Researcher: The target is a nuclear transport factor 2 family protein from Cryobacterium: MPTNFDIARAYWDAEITRDLDAIMAFYRDDATFVAPGWNLQGHDAIRGFYANASDLYPGLEVAIVHETTSGAESAFEWQSVLITSAGIRYPLRGINCMTVIGGKFAAVRSFYDTAELTSA

The starting antibody Fv, numbered sequentially along each chain, is: VH: QVQLVQSGAEVKETGESLNISCKVSGNSLTSRAISWVRQMPGNGLEWMGRIFLGNSNTNYRPSFQGHVTISADKSTSTAYLQWRSLKASDTAMYYCARDNSGRLMDPSKSTAFDIWGQGTMVTVSS VL: EIVMTQSPLTLPVTPGAPASISCRSSQSLLDSFGKNYLDWYLQKPGQSPQLLIYLASKRASGVPDRFSGSGSGTDFTLKISRVEAEDVGVYYCMQLRAGYDFGQGTRLEIK

Predicted structure:
């Protein structure tokens, strides 16, 4: 039915709203999440990552730049702008490696350079 | 086709309260934030503040902080600009604009104020 | 807060002639990925503003190709290759690198 790309687009549509319930609907209950400074297991822990991101960067713009998919596993190159409550725009780029099982994320590994996130 | 429809012109006196609205009509999956822009008579454009419709996070130009309140009703896709106590200097045209902050970027789409409301004229007599 | 300075403030133009409007920012609008956070807007008489150019040089949907934007960092230019009567109005630049700040506007007039 929906491709991994269709699921990723819908997920990023949810993430840019910062609606935590909508975002978490894309994750399996037993999902894992790895990003710089984060190594998380399960819904409650992963929700904490998104709650923190929403607090620091209420604005988010994302473009999917490239996709590579092999079965249930996909890598998505993305470009984004994180926007603080003061309106400061921080450009960020990275790659998410995602395992999709039953239309939901079973595992997400996000790679980006945190040095791009500096104070104005 | 997305449109921003603002409430009608207002004539008020100093000290009165006011709430003007901006409704997003049409099918818009990209309307994530609304900005308010003031234009005083004979003057240029001045950004007042922004609200993200999904989480109600707001940001104000410091000169407007505490004087106006920006709010939204996500279920009706409507943003509001409210004064508790109007001043004569609040006489102006007020625009809302779709703020493309917090959207999925597409090479064919803008990251700016691409859609504007028709404006709400507010006249405040002393 | 970034101060945006436009010149000229009034620009009378003969129909069919080119026009050029300058916008300068007090801080660089360029990010580390090469994006310039500068928009151009036109407000025609009696109308709401409309977006012309975004990211300094990209034309918004439906904007004629006689409009072009250029520049980087702190210095930006809007050009109209052949001015038409419908181009009359006030042109504003706006930065969106950190918050939003408009220039004071340039009134384009047909003479």
């Amino acid at each position: 039915m929906p491709t991994n790309f269709d699921i990723a687009r819908a997920y990023w549509d949810a993430e840019i709203t910062r609606d935590l319930d909508a975002i978490m609907a894309f994750y399996r209950d037993d999902a894992t999440f790895v990003a710089p400074g984060w190594n998380l297991q399960g819904h409650d822990a992963i929700r904490g990552f998104y709650a923190n991101a929403s607090d620091l960067y209420p604005g988010l713009e994302v473009a999917i730049v490239h996709e590579t998919t092999s079965g249930a596993e996909s890598a998505f190159e993305w470009q984004s702008v994180l926007i603080t409550s003061a309106g400061i725009r921080y450009p960020l780029r990275g790659i998410n490696c995602m395992t999709v099982i039953g239309g939901k994320f079973a595992a997400v590994r996000s790679f980006y350079d945190t040095a791009e996130l500096t104070s104005a | 086709q997305v449109q921003l429809v603002q409430s009608g012109a207002e004539v008020k006196e100093t000290g009165e309260s006011l709430n003007i609205s901006c409704k997003v009509s049409g099918n818009s999956l990209t309307s994530r934030a609304i900005s308010w822009v003031r234009q005083m008579p004979g003057n240029g454009l001045e950004w007042m503040g922004r609200i993200f419709l999904g989480n109600s996070n707001t940001n104000y130009r410091p000169s407007f902080q505490g004087h106006v309140t920006i709010s939204a009703d996500k279920s009706t896709s409507t943003a509001y600009l409210q004064w508790r106590s109007l001043k004569a200097s609040d006489t102006a045209m007020y625009y809302c604009a779709r703020d493309n902050s917090g959207r999925l970027m597409d090479p064919s789409k803008s990251t700016a104020f691409d859609i504007w409301g028709q404006g709400t004229m507010v006249t405040v007599s002393s | 807060e970034i101060v945006m300075t436009q010149s000229p403030l009034t620009l009378p133009v003969t129909p069919g002639a080119p026009a050029s409007i300058s916008c300068r920012s007090s801080q660089s609008l360029l990010d580390s990925f090469g994006k310039n956070y500068l928009d151009w807007y036109l407000q025609k008489p009696g109308q709401s503003p409309q977006l012309l150019i975004y990211l300094a040089s990209k034309r918004a949907s439906g904007v004629p190709d006689r409009f072009s934007g250029s520049g980087s960092g702190t210095d930006f230019t809007l050009k109209i290759s052949r001015v038409e009567a419908e181009d009359v109005g006030v042109y504003y630049c706006m930065q969106l690198r950190a918050g939003y700040d408009f220039g004071q506007g340039t009134r384009l007039e047909i003479k």

Modeller: All structures and binding outcomes here are computed, and would need experiments to confirm them.

Researcher: The first trial combines VH S101K, VH M105H and VL L96D. VH S101 and the VL L96 backbone hydrogen-bond to target R89, while VH M105 rests on target E61 and pairs backbones with V62. Is this a predicted gain or loss for binding?

Modeller: Seemingly a large loss. The variant cannot be placed reliably on the target, so no contacts explain which edit is responsible.

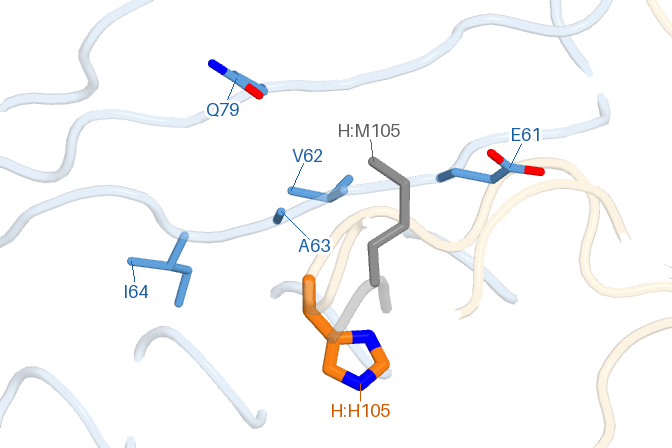
VH M105H overlaid on the earlier pose, with the old side chain gray, the new one orange, and target residues including E61 and V62 blue. Each close-up shows one of several predicted models, with close polar atoms joined by dashes; only those that persist from model to model count as bonds in the text.

Researcher: Next come VH M105S, VL F33N and VL Y100S. VH M105 meets target E61 and V62, VL F33 lies against target P91, L92 and R93, and VL Y100 grazes target R89. What does this do to the interaction?

Modeller: It is predicted to loosen it greatly, and no dependable binding geometry emerges. Replacing bulky side chains with small polar ones may remove needed packing.

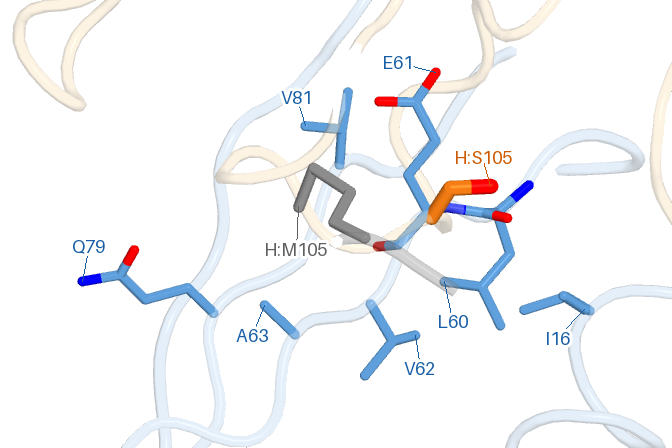
VH M105S overlaid on the earlier pose, near target E61, V62 and A63.

Researcher: Take VH P107L, VH K109G and VL L96R. Neither VH residue holds a stable target contact, while VL L96 leans on target R89 and bonds to it through its backbone. Is this variant worth pursuing?

Modeller: Yes, it is predicted to bind better and becomes the best design so far. VH L107 reaches target V65, while VH G109 makes no lasting contact. VL R96 keeps the backbone bond but puts positive charge near target R89. The new hydrophobic contact may outweigh that repulsion, though the edits cannot be credited separately.

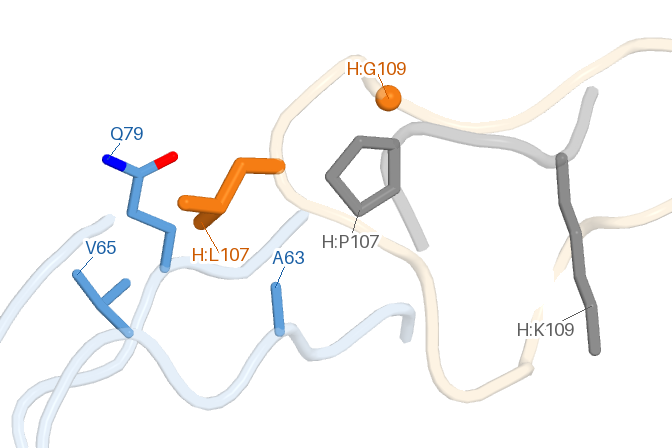
VH P107L and K109G near target A63, V65 and Q79, with the old binder overlaid on the new pose.

Researcher: VH A112G changes a residue with no consistent target contact. Which is modelled to bind more tightly, this variant or the best design so far?

Modeller: The variant, so the edit is carried forward. The glycine makes no steady contact either. Elsewhere, VH N57 gains a hydrogen bond to target S85, and VL F33 loses contact with target E116. Glycine may let the loop settle differently, but the contacts offer no direct explanation.

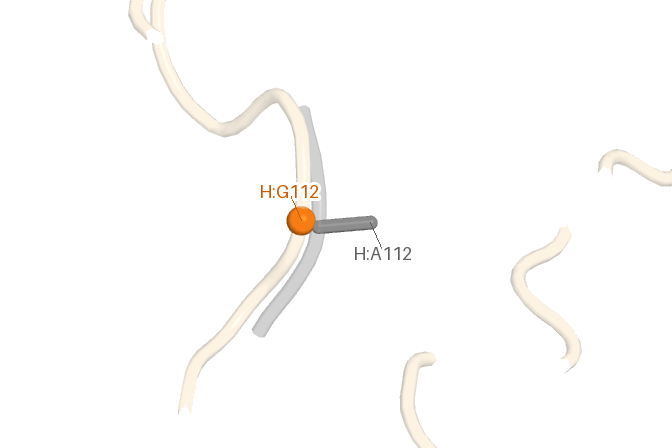
VH A112G, with no target residue near enough to draw.

Researcher: Now VH N100G, VH L104T and VL R96G. VH N100 brushes target E61, VH L104 sits against target I16 and V62, and the VL R96 backbone bonds to target R89. Does predicted affinity go up or down?

Modeller: Down, a long way. VH G100 and VL G96 keep the light touch and the backbone bond, respectively. VH T104 trades hydrophobic packing for a hydrogen bond to target D13, and VH R50 and N57 lose their bonds to target S85. Threonine may be too short and polar for that patch, though it is not tested alone.

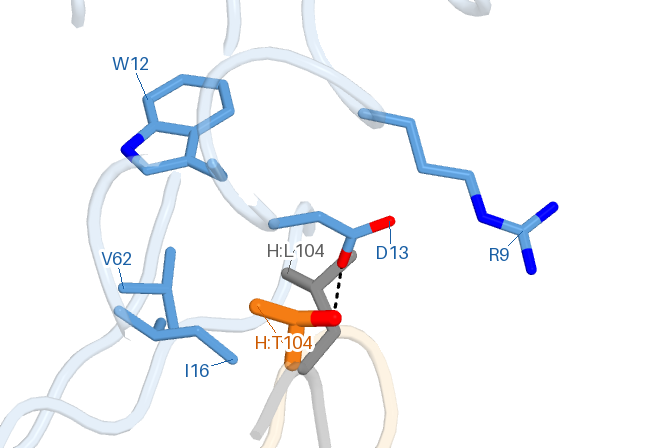
VH L104T among target R9, W12, D13, I16 and V62.

Researcher: Another trial joins VH N100G with VL R97Q and VL A98Y. VH N100 skims target E61, VL R97 bonds to the backbone of target R89, and VL A98 only just reaches target A86, G87 and I88. Do you estimate that this strengthens, weakens or preserves binding?

Modeller: Strengthens, by this estimate, and all three edits are kept. In CDR-L3, VL Y98 lies against target I88 and VL Q97 retains the backbone pairing with target R89. VH G100 has no stable contact, while VH R32 gains a salt bridge to target E61, despite also nearing positive R89. The tyrosine ring plausibly helps by covering a hydrophobic side chain, but this trial does not isolate it.

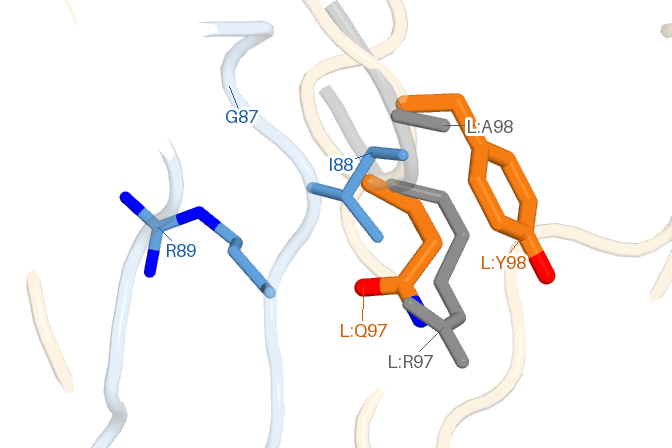
VL R97Q and A98Y beside target G87, I88 and R89.

Researcher: VH L104R replaces a CDR-H3 leucine now nestled among target R9, W12, I16, V62 and I64, its backbone bonded to D13. Do you expect a gain or a loss?

Modeller: Seemingly a loss in predicted binding. The arginine forms a salt bridge with target D13 and still touches I16, but gives up the remaining packing and approaches positive R9. The bridge from VH R32 to target E61 also goes. I infer that hydrophobic fit matters more here than an added charge pair.

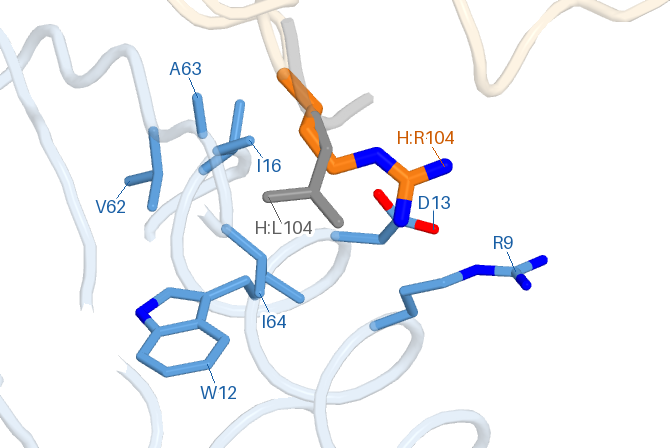
VH L104R with target R9, W12, D13, I16 and V62.

Researcher: VH F52Y adds a hydroxyl to a CDR-H2 ring that rests on target P58 and G59. What does that do to the interaction?

Modeller: Nothing notable; the predicted interaction holds, and phenylalanine stays. Tyrosine covers the same residues, suggesting that the ring does the work. VH N55 gains contact with target R18, while some contact with target S85 is lost.

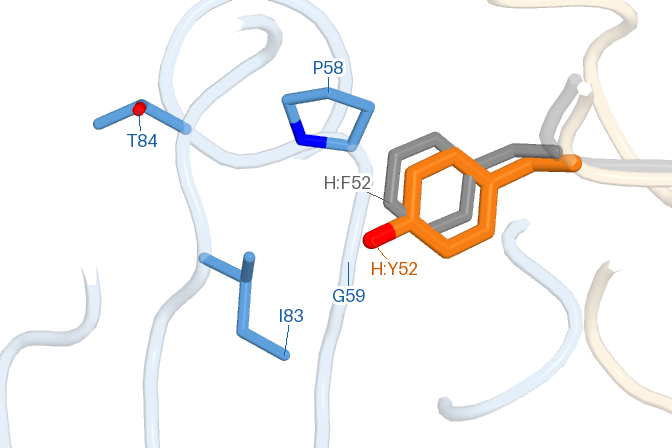
VH F52Y beside target P58 and G59.

Researcher: Consider VH G54D, VL F33D and VL Y98G. VH G54 grazes target T17 and R18, VL F33 covers target P91, L92 and R93, and VL Y98 covers target I88. Is this worth pursuing for binding?

Modeller: No, it is predicted to bind far worse. Its placement is too uncertain to give contacts, but removing aromatic rings while adding carboxylates, which are costly to bury, is a plausible cause.

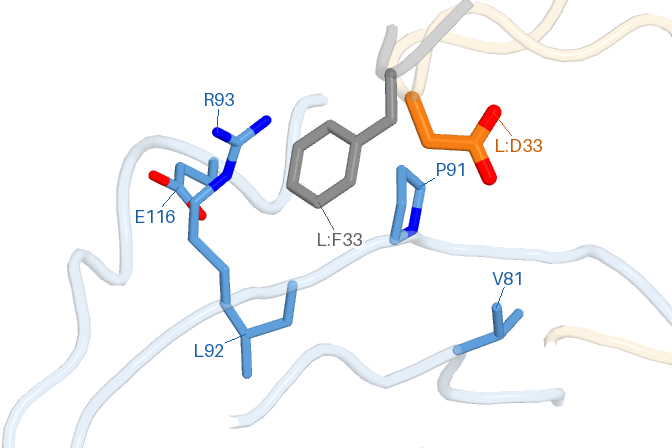
VL F33D overlaid on the earlier pose, near target P91, L92, R93 and E116.

Researcher: Next are VH L29N, VH L107S and VL F33K. VH L29 has no regular target contact, VH L107 touches target V65, and VL F33 spans target P91 to R93. Which is expected to bind more tightly, the variant or the best design so far?

Modeller: The best design so far, by a wide margin. VH N29 still makes no steady contact, and VH S107 leaves target V65, merely brushing A63 and Q79. VL K33 keeps target P91 and forms a salt bridge with E116, but sits near positive R93. The bridge probably cannot repay the combined loss of packing.

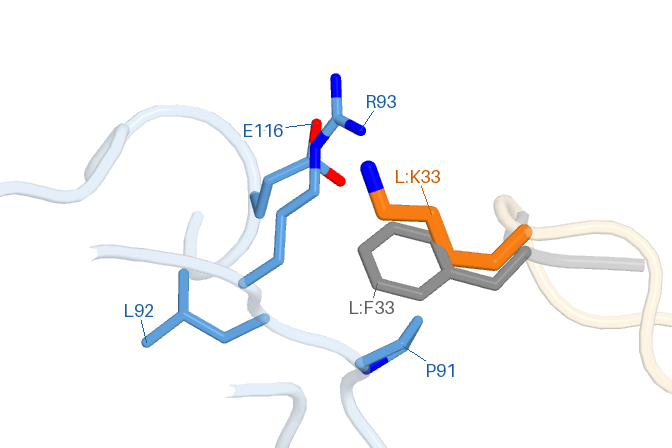
VL F33K with target P91, L92, R93 and E116.

Researcher: What about VH R103G, VL S32R and VL F33Y? VH R103 forms a salt bridge with target D13, VL S32 skims target P91, and VL F33 lies along target P91 to R93. Do they push computed affinity up or down?

Modeller: Down. VL R32 and Y33 both contact target P91 and E116, and the tyrosine hydrogen-bonds to E116 and keeps R93, but loses L92. VH G103 only grazes target I16, and both the salt bridge and the VH L104 backbone bond to target D13 vanish. Those losses may outweigh the VL gains.

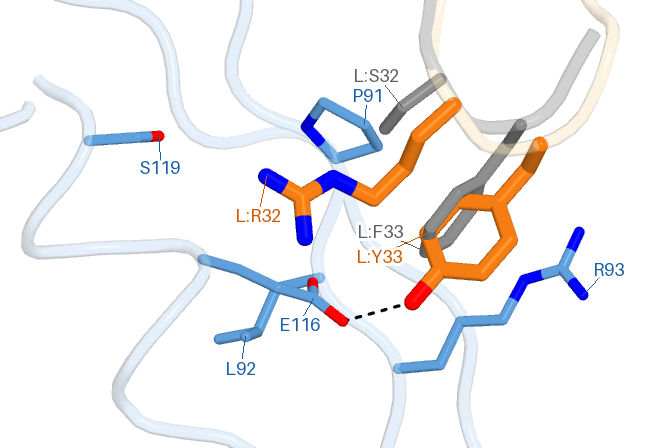
VL F33Y and S32R near target P91, R93 and E116.

Researcher: VL Y98A, on its own, returns the tyrosine on target I88 to alanine. Does that strengthen, weaken or preserve binding?

Modeller: Weakens it greatly, by this estimate. Alanine makes only glancing contact with target A86, G87 and I88. VH R32 also loses its bridge to target E61, and VH N57 its bond to target S85. This isolates the tyrosine's value, which may come from both covering target I88 and steadying the wider interface.

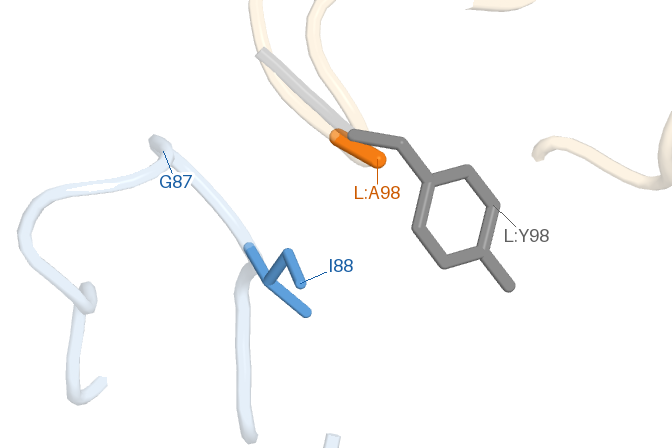
VL Y98A beside target G87 and I88.

Researcher: Now VH N59L, VH L107W and VL D31L, where the existing residues touch target S85, V65 and P91, respectively. Is that a predicted gain or loss?

Modeller: Seemingly a large loss. VH L59 shifts to target A86, VH W107 meets target Q79 instead of V65, and VL L31 spreads over target V81, R89 and P91. The VH R32 bridge to target E61 and the VH R50 bond to target S85 disappear. The added hydrophobic bulk may displace these polar pairings, though no single edit can be blamed.

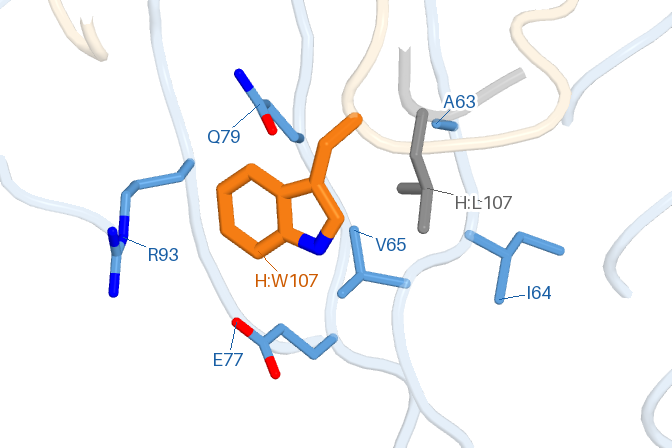
VH L107W near target A63, V65 and Q79.

Researcher: VL G99I changes a CDR-L3 glycine whose backbone pairs with that of target G87. What happens to the interaction?

Modeller: It loosens sharply in the prediction. Isoleucine touches target G87, but the backbone hydrogen bond is gone, as are the links from VH R32 to target E61 and VH R50 to target S85. A branched side chain probably prevents the close approach or backbone shape that glycine allows.

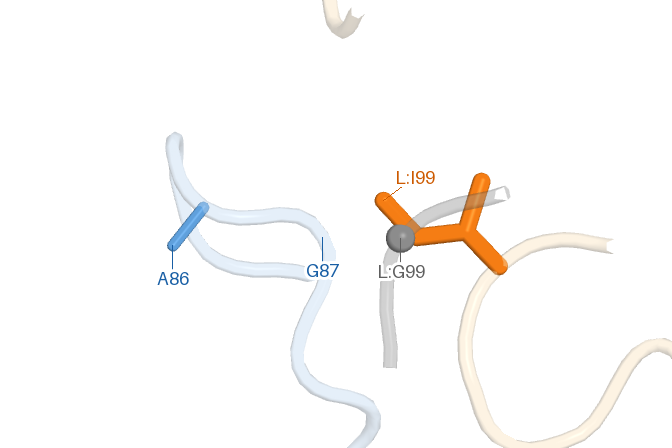
VL G99I beside target A86 and G87.

Researcher: Which design is best overall?

Modeller: The one carrying VH N100G, P107L, K109G and A112G with VL L96R, R97Q and A98Y. It is predicted to bind far better than the start, with a confidently modelled interface.

Its sequence is: VH: QVQLVQSGAEVKETGESLNISCKVSGNSLTSRAISWVRQMPGNGLEWMGRIFLGNSNTNYRPSFQGHVTISADKSTSTAYLQWRSLKASDTAMYYCARDGSGRLMDLSGSTGFDIWGQGTMVTVSS VL: EIVMTQSPLTLPVTPGAPASISCRSSQSLLDSFGKNYLDWYLQKPGQSPQLLIYLASKRASGVPDRFSGSGSGTDFTLKISRVEAEDVGVYYCMQRQYGYDFGQGTRLEIK

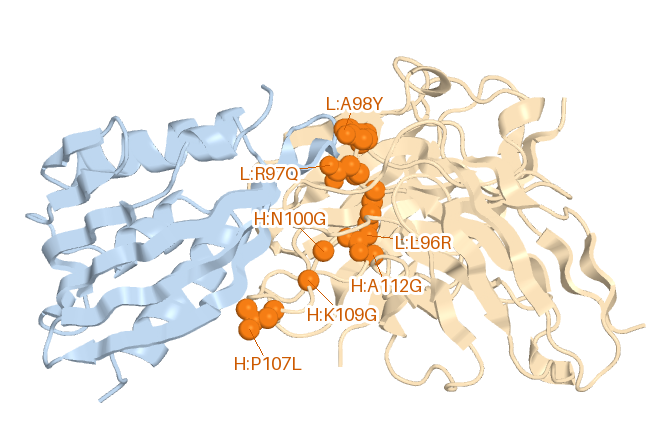
The whole final complex, with the target pale blue, the binder pale orange and side chains that differ from the start as orange spheres.

Researcher: What does this target want from a binder?

Modeller: The predictions favor well-fitted hydrophobic side chains alongside backbone hydrogen bonds. Single edits give the clearest support: tyrosine at VL 98 over target I88, glycine at VL 99 against target G87, leucine at VH 104 in the patch around target W12, I16 and V62, and glycine at VH 112, apparently acting indirectly. Either phenylalanine or tyrosine suits VH 52 on target P58.

Combined edits suggest, less firmly, keeping VL F33 on target P91 to R93, VH L107 on target V65, VH M105 along target E61 to A63, and VH R103 paired with target D13. The favored design also holds CDR-L3 backbone bonds to target R89, CDR-H2 hydrogen bonds to target S85, and the VH R32 salt bridge to target E61.

The predictions argue against shrinking the hydrophobic contacts or making them charged, even when a new salt bridge forms, and against adding bulk where the backbones meet closely, as at VL 99.